# Substitutions in a minibinder against a DUF4232 domain-containing protein

The target is a DUF4232 domain-containing protein from Streptomycetaceae.

Target sequence: MKASETSGTTGGNSGTSDSNTNNTGAKTAIAGCAEDALAVSATKEPPDSKEARHLLITVQNVGNVKCNLYRYPHIRLGADAQTTVPVIEDSDPDPGKPVTIAPGEEAYAALLVSGGARDEYEAKSITLRLQGPKVGSDDSGPIDVTMPVKTLYADDGQLVTYWTTASGFALDFIMSK

Starting binder: NEAEIEQILTNLIMTFRQMIKIIKKFRKSGGGSSKEIKEFFKKMRNKIMTQIFLLKKLRKLLQ

Predicted structure:
Amino acid sequence: MKASETSGTTGGNSGTSDSNTNNTGAKTAIAGCAEDALAVSATKEPPDSKEARHLLITVQNVGNVKCNLYRYPHIRLGADAQTTVPVIEDSDPDPGKPVTIAPGEEAYAALLVSGGARDEYEAKSITLRLQGPKVGSDDSGPIDVTMPVKTLYADDGQLVTYWTTASGFALDFIMSK
Amino acid sequence: NEAEIEQILTNLIMTFRQMIKIIKKFRKSGGGSSKEIKEFFKKMRNKIMTQIFLLKKLRKLLQ
Repeated sequence: MKASETSGTTGGNSGTSDSNTNNTGAKTAIAGCAEDALAVSATKEPPDSKEARHLLITVQNVGNVKCNLYRYPHIRLGADAQTTVPVIEDSDPDPGKPVTIAPGEEAYAALLVSGGARDEYEAKSITLRLQGPKVGSDDSGPIDVTMPVKTLYADDGQLVTYWTTASGFALDFIMSK
Repeated sequence: NEAEIEQILTNLIMTFRQMIKIIKKFRKSGGGSSKEIKEFFKKMRNKIMTQIFLLKKLRKLLQ
């Protein structure tokens, strides 16, 4: 039997605004990953490619607790980028659910730097921000991801996948392009 | 597997260069405000943990 003495339907002044009012389990809530709880790398795929056009973004939880990665990373290629890299909508492995990583576990997003359009620009930075739990909530502070090469040649065909624990799944969305 | 090792070594070197850049920016700013100190340690922690992650991957490839 549940130990809760209060009815989930009673609660004029409950401390929560979401649908979990019948649960006092704040200790079971999993927070979004903080930027300082992640190790982050970008690597070429394949590793010996001359072009750094297909990149795998890897994050590892280097903190002490499980944490959530929501939707996809907000990435900007270059310091002067006016917009974030658009997402491949079909790349969501489990729509509506975050990717939860325990300490030591990894997650991935695949990043296509260019689609072969004519208006390439030089990008000398990869800036990554983590999304919050709700669509439209504030992003994290920036993570300056170490560049795998000195310069990326980006264009308007740039795309990024949703977070996933299966790197091959993510890569499949960009390696054909 | 040489290409994977070469890429990890490159990432290690470039991450050290970024760490030096973070230090230089902090020194130029005077490094006095609580906000500046917090941001410095946050960025530095991210790079240190990334170095450890890359070194562990390298060790695994060399087994």

Structures and outcomes here are computational: a prediction, not an assay, decides each comparison.

## K21A

For the K21A variant, the interface is predicted to bind better than that of the starting design. Binder position 21, in helix 1, makes no consistent target contact as lysine or alanine, so contacts do not explain the gain. Alanine's preference for helices may contribute. This variant becomes the baseline, the best design so far and the one that receives further substitutions.

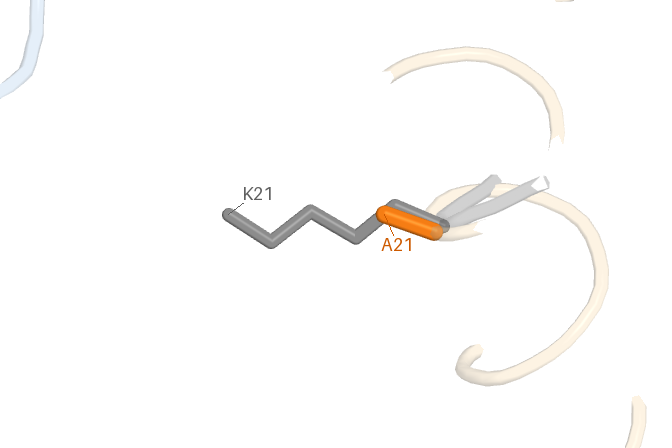
K21A, with the old side chain in gray and the new in orange; target residues, otherwise blue, are too distant to appear. The close-ups each come from a single predicted structure, whose polar contacts are dashed; the text follows the consensus of the predictions, so the two can differ.

## K57R

Following K57R, the modelled complex is about as stable as the baseline. In helix 2 of the binder, lysine and arginine each form a salt bridge with target E106, so the two positive side chains appear interchangeable. The baseline keeps K57.

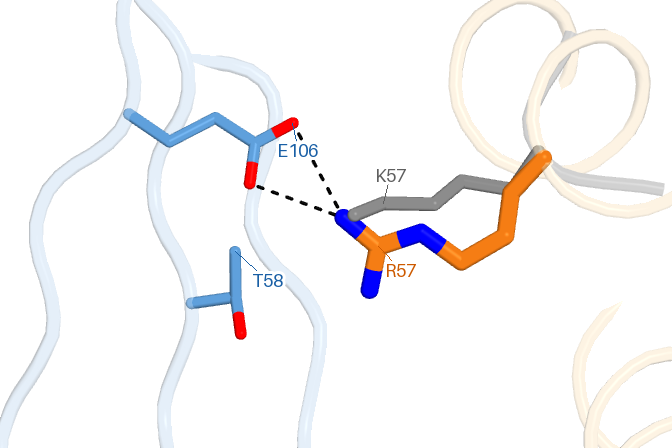
K57R beside target T58 and E106.

## E6K

Carrying E6K, the binder is severely impaired in predicted binding relative to the baseline. Neither side chain at this helix 1 position stays in contact with the target, and binder Q7 even gains packing against target P47. The contacts leave the loss unexplained, although reversing a charge near the start of a helix could destabilize it. E6 stays.

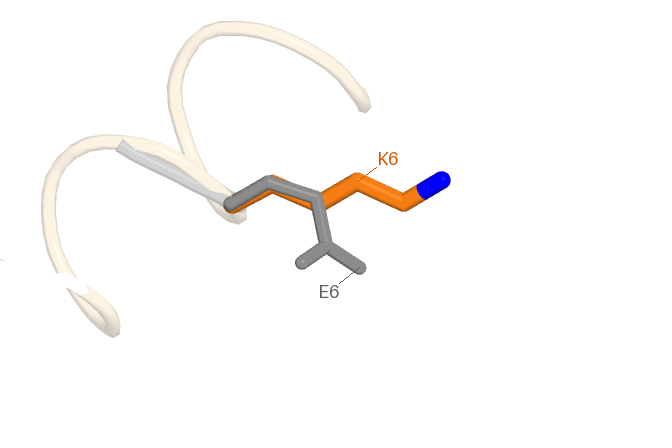
E6K, with no target residue near enough to draw.

## R45F

Per the model, R45F probably lowers affinity sharply. Binder R45, in helix 2, only grazes target D36 in the baseline, though it hydrogen-bonds to that residue's backbone in the starting design. With phenylalanine, the binder cannot be placed reliably. An aromatic ring offers neither positive charge nor a hydrogen-bond donor, and may suit this acidic loop poorly. R45 is retained.

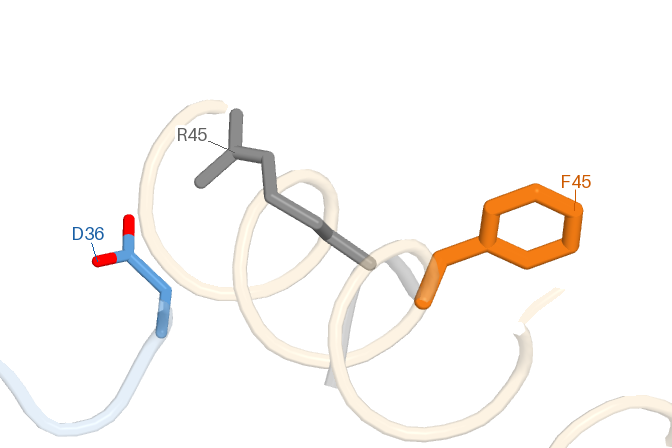
R45F overlaid on the baseline pose, near target D36.

## N46Q

For the N46Q variant, the interface is predicted to bind better. Binder N46, in helix 2, hydrogen-bonds to the backbone of target L38. Glutamine preserves that bond and also packs against target D36, suggesting that its extra methylene adds useful reach to the same amide chemistry. Elsewhere, binder Q18 gains a hydrogen bond to the backbone of target D144, and binder T50 settles against target A39. N46Q joins the baseline.

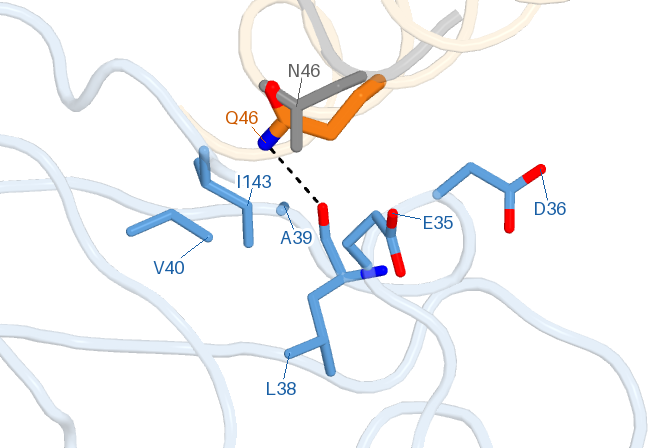
N46Q among target E35, D36, L38, A39, V40 and I143.

## N11L/M49L/K57R

Following N11L/M49L/K57R, the computed stability of the complex is about the same. In helix 1, binder N11 lightly brushes target A42, T43 and T146, whereas leucine rests against target T146 and P148. In helix 2, binder L49 meets target V62 as methionine does, and position 57 goes from no lasting contact to a glancing one with target T58. The added packing is either worth little or offset by the other changes. None of the substitutions is kept.

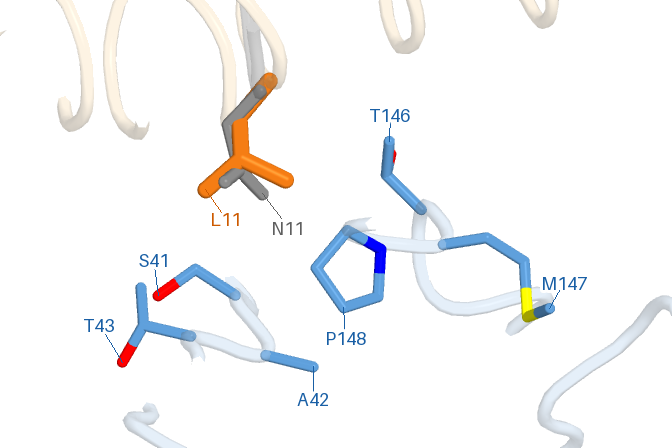
N11L near target A42, T43, T146 and P148.

## E36I

Carrying E36I, the binder is expected to bind far more weakly than the baseline. Binder E36, in helix 2, has no persistent target contact, and the variant's placement is uncertain, so contacts give no explanation. Replacing a charge with a hydrophobic, beta-branched side chain might disturb the binder's own fold. The substitution is dropped.

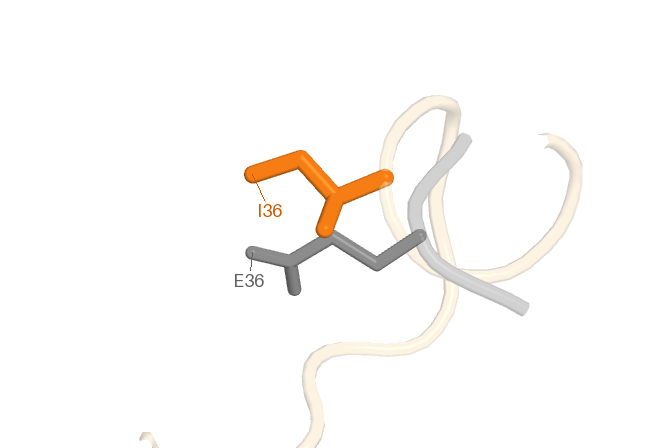
E36I, with no target residue within drawing distance.

## R45L/Q46M/L54M

Per the model, R45L/Q46M/L54M probably lowers affinity greatly. In the baseline, binder R45 and Q46 hydrogen-bond to the backbones of target D36 and L38, respectively, while binder L54 skims target S41. The variant has no dependable binding position. Leucine and methionine cannot reproduce those bonds, a plausible cause, but the loss cannot be assigned to any one of these helix 2 substitutions. The baseline stands.

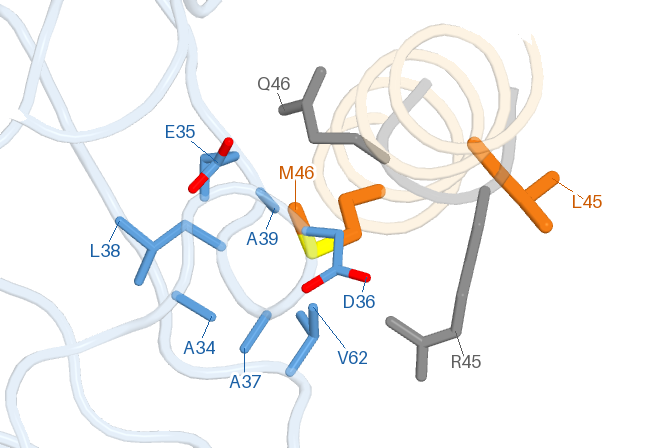
R45L/Q46M overlaid on the baseline pose, near target E35, D36, L38 and V62.

## M14I/K42A/R45G

For the M14I/K42A/R45G variant, the interface is predicted to bind much worse. Binder position 14, in helix 1, packs against target T146 with either side chain. In helix 2, K42A removes a salt bridge to target E35 and reduces packing on that loop to a light touch on target D36. R45G removes the hydrogen bond to the target D36 backbone.

Losing hold of the acidic loop is a likely explanation, and glycine may also loosen the helix, though the effects are not separated. The variant is discarded.

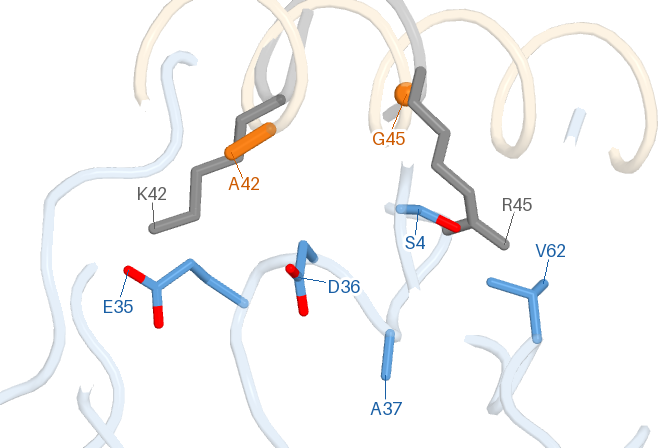
K42A/R45G near target E35, D36, A37 and V62.

## S33G

Following S33G, the modelled complex is far less stable. Binder S33 lies in the loop between the helices without steadily touching the target, and the glycine variant cannot be positioned with confidence. Contacts do not account for this, but another glycine in a glycine-rich loop may make the helices harder to hold in alignment. S33 stays.

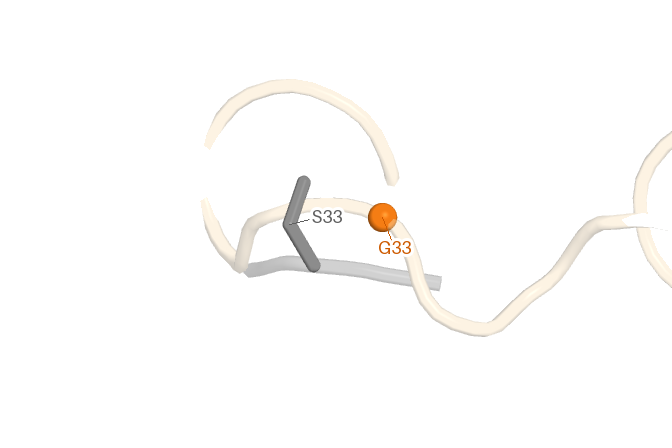
S33G overlaid on the baseline pose, with no target residue close enough to show.

## T15V

Carrying T15V, the binder is impaired in predicted binding relative to the baseline. Binder T15, in helix 1, hydrogen-bonds to target T146. Valine has a similar shape but a methyl in place of the hydroxyl, and it only packs against that residue. The hydroxyl therefore seems useful in this setting, and T15 is retained.

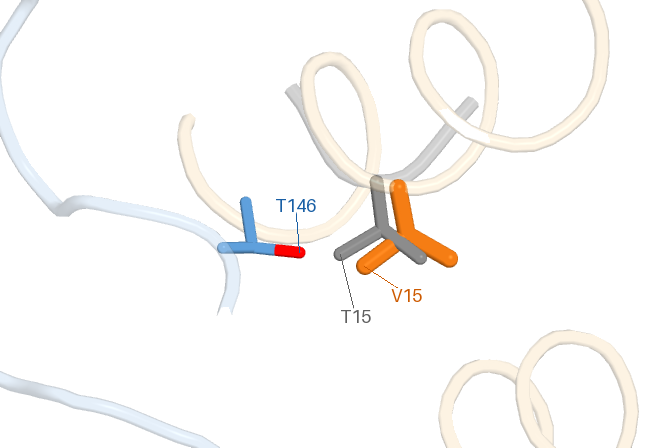
T15V beside target T146.

## N11L/K47L/M49Y

Per the model, N11L/K47L/M49Y probably boosts affinity. In helix 1, binder L11 replaces asparagine's marginal contacts with packing against target P148. In helix 2, K47L gives up a hydrogen bond to the backbone of target D144 and just reaches target T146. Binder Y49 keeps methionine's contact with target V62 and extends to target A39.

Other contacts shift too. Binder Q7 gains packing against target P47, as does binder M14 against target M147, while binder T15 trades its hydrogen bond to target T146 for packing. Binder A3 and Q46 stop packing against target P47 and D36, respectively.

Better coverage of nonpolar surface may outweigh the lost bonds. No single substitution can take the credit, and N11L brings no net gain in its earlier combination. All three enter the baseline.

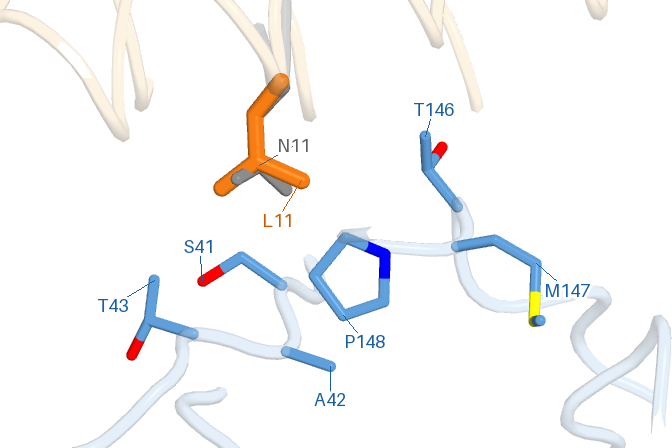
N11L near target A42, T43, T146, M147 and P148.

## L11D

For the L11D variant, the interface is predicted to bind far worse. Binder L11 lies against target P148, whereas aspartate leaves the binder without a reliable placement. Both asparagine and leucine are tolerated here, so the likely problem is a negative charge, which is costly to bury beside a nonpolar proline ring. L11 stays.

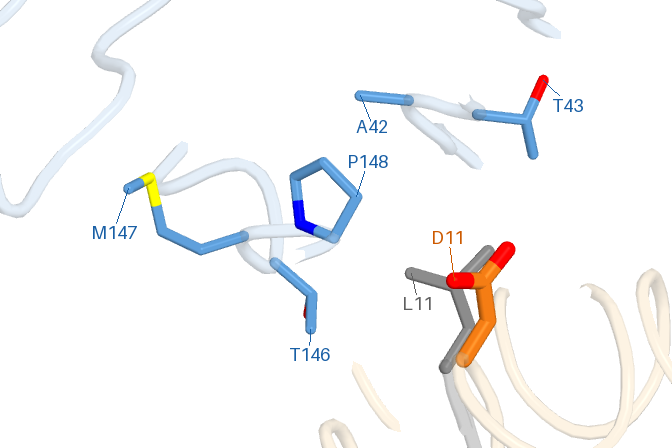
L11D near target A42, T43, T146, M147 and P148.

## K57R revisited

Following K57R on the current baseline, the complex is computed to be about equally stable. Binder K57 has no consistent target contact here, and arginine forms a salt bridge with target E106. Meanwhile, binder K43 loses its salt bridge with target D144, so the changes may cancel. K57 is kept.

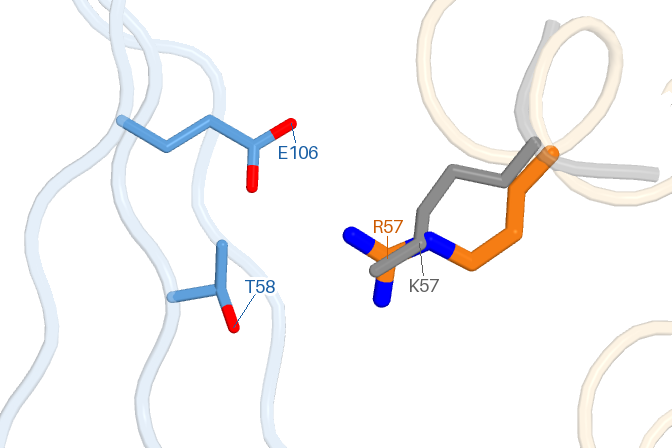
K57R with target T58 and E106.

## F53L

Carrying F53L, the binder is essentially unchanged in predicted binding. Binder F53, in helix 2, spreads over the target's strands at A39, T58, Q60 and E106. The smaller leucine retains target A39 and Q60, and the salt bridge from binder K43 to target D144 is lost. A hydrophobic side chain covering part of this patch appears sufficient. The baseline keeps F53.

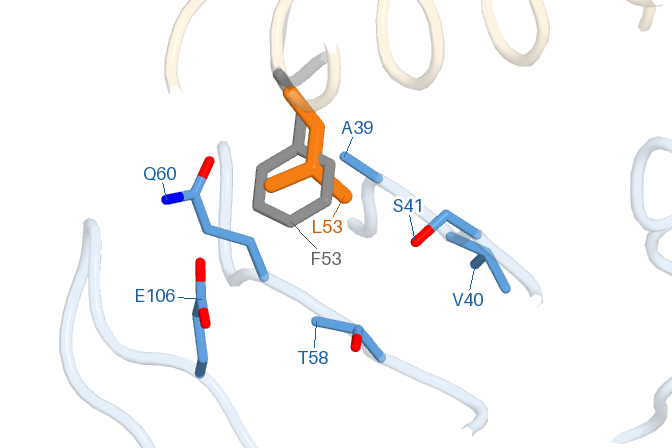
F53L against target A39, T58, Q60 and E106.

## Q7H/Y49H/F53R

Per the model, Q7H/Y49H/F53R probably lowers affinity steeply. In the baseline, binder Q7, in helix 1, packs against target T43, K44 and P47 and hydrogen-bonds to the target K44 backbone. Binder Y49 and F53 cover the surface around target A39.

The variant's position is too uncertain to assign contacts. Histidine may miss glutamine's bonding geometry, and more polar side chains at binder positions 49 and 53 may pack poorly, but their individual effects are unknown. The variant is not carried forward.

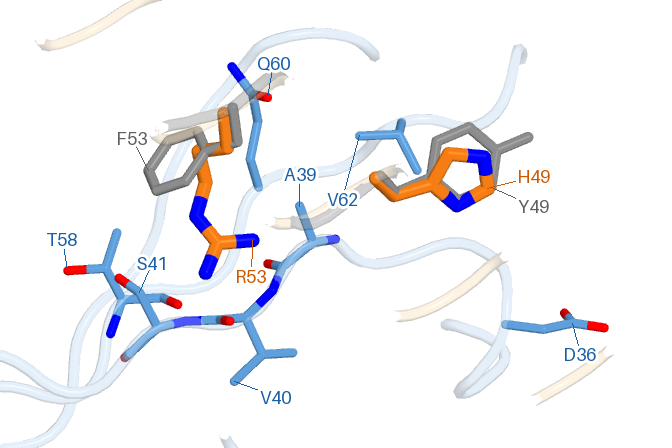
Y49H/F53R overlaid on the baseline pose, near target A39, T58, Q60 and V62.

## Final design: N11L/K21A/N46Q/K47L/M49Y

The best design is predicted to bind far better than the starting one, and its interface is modelled with confidence.

Final binder: NEAEIEQILTLLIMTFRQMIAIIKKFRKSGGGSSKEIKEFFKKMRQLIYTQIFLLKKLRKLLQ

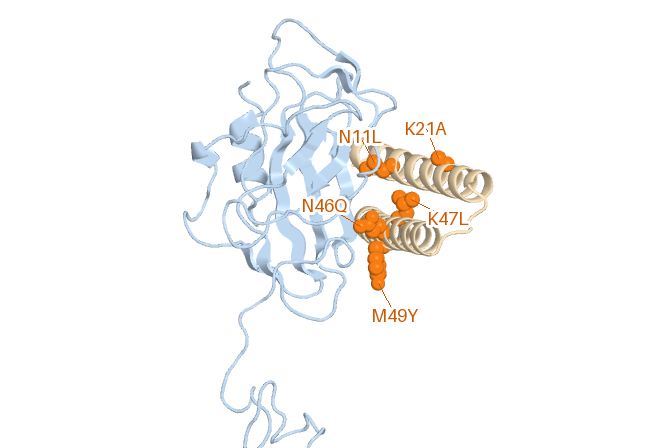
The final complex, with the target in pale blue, the binder in pale orange and the substituted side chains as orange spheres.

## What the predictions favor

At the target's acidic E35–D36 loop, the predictions favor long, positive or polar side chains. In the final design, binder K42 and R45 form salt bridges there, and binder Q46 hydrogen-bonds to the backbone of target E35. Other polar links join binder Q7 to the target K44 backbone, binder T50 to the target V40 backbone, and binder Q18 and K43 to target D144, though none of these is tested alone.

Along the target's T146–P148 stretch, the favored binder has hydrophobic L11 and M14, with threonine preferred to valine at position 15. Around target A39 and V62, it has tyrosine at position 49 and phenylalanine or leucine at 53. Lysine and arginine serve equally at binder position 57.

The predictions argue against a negative charge at binder position 11, stripping the polar side chains that face the acidic loop, and the Q7H/Y49H/F53R combination. Binder positions without direct contacts also matter: alanine is favored over lysine at 21, while E6K, S33G and E36I are best avoided.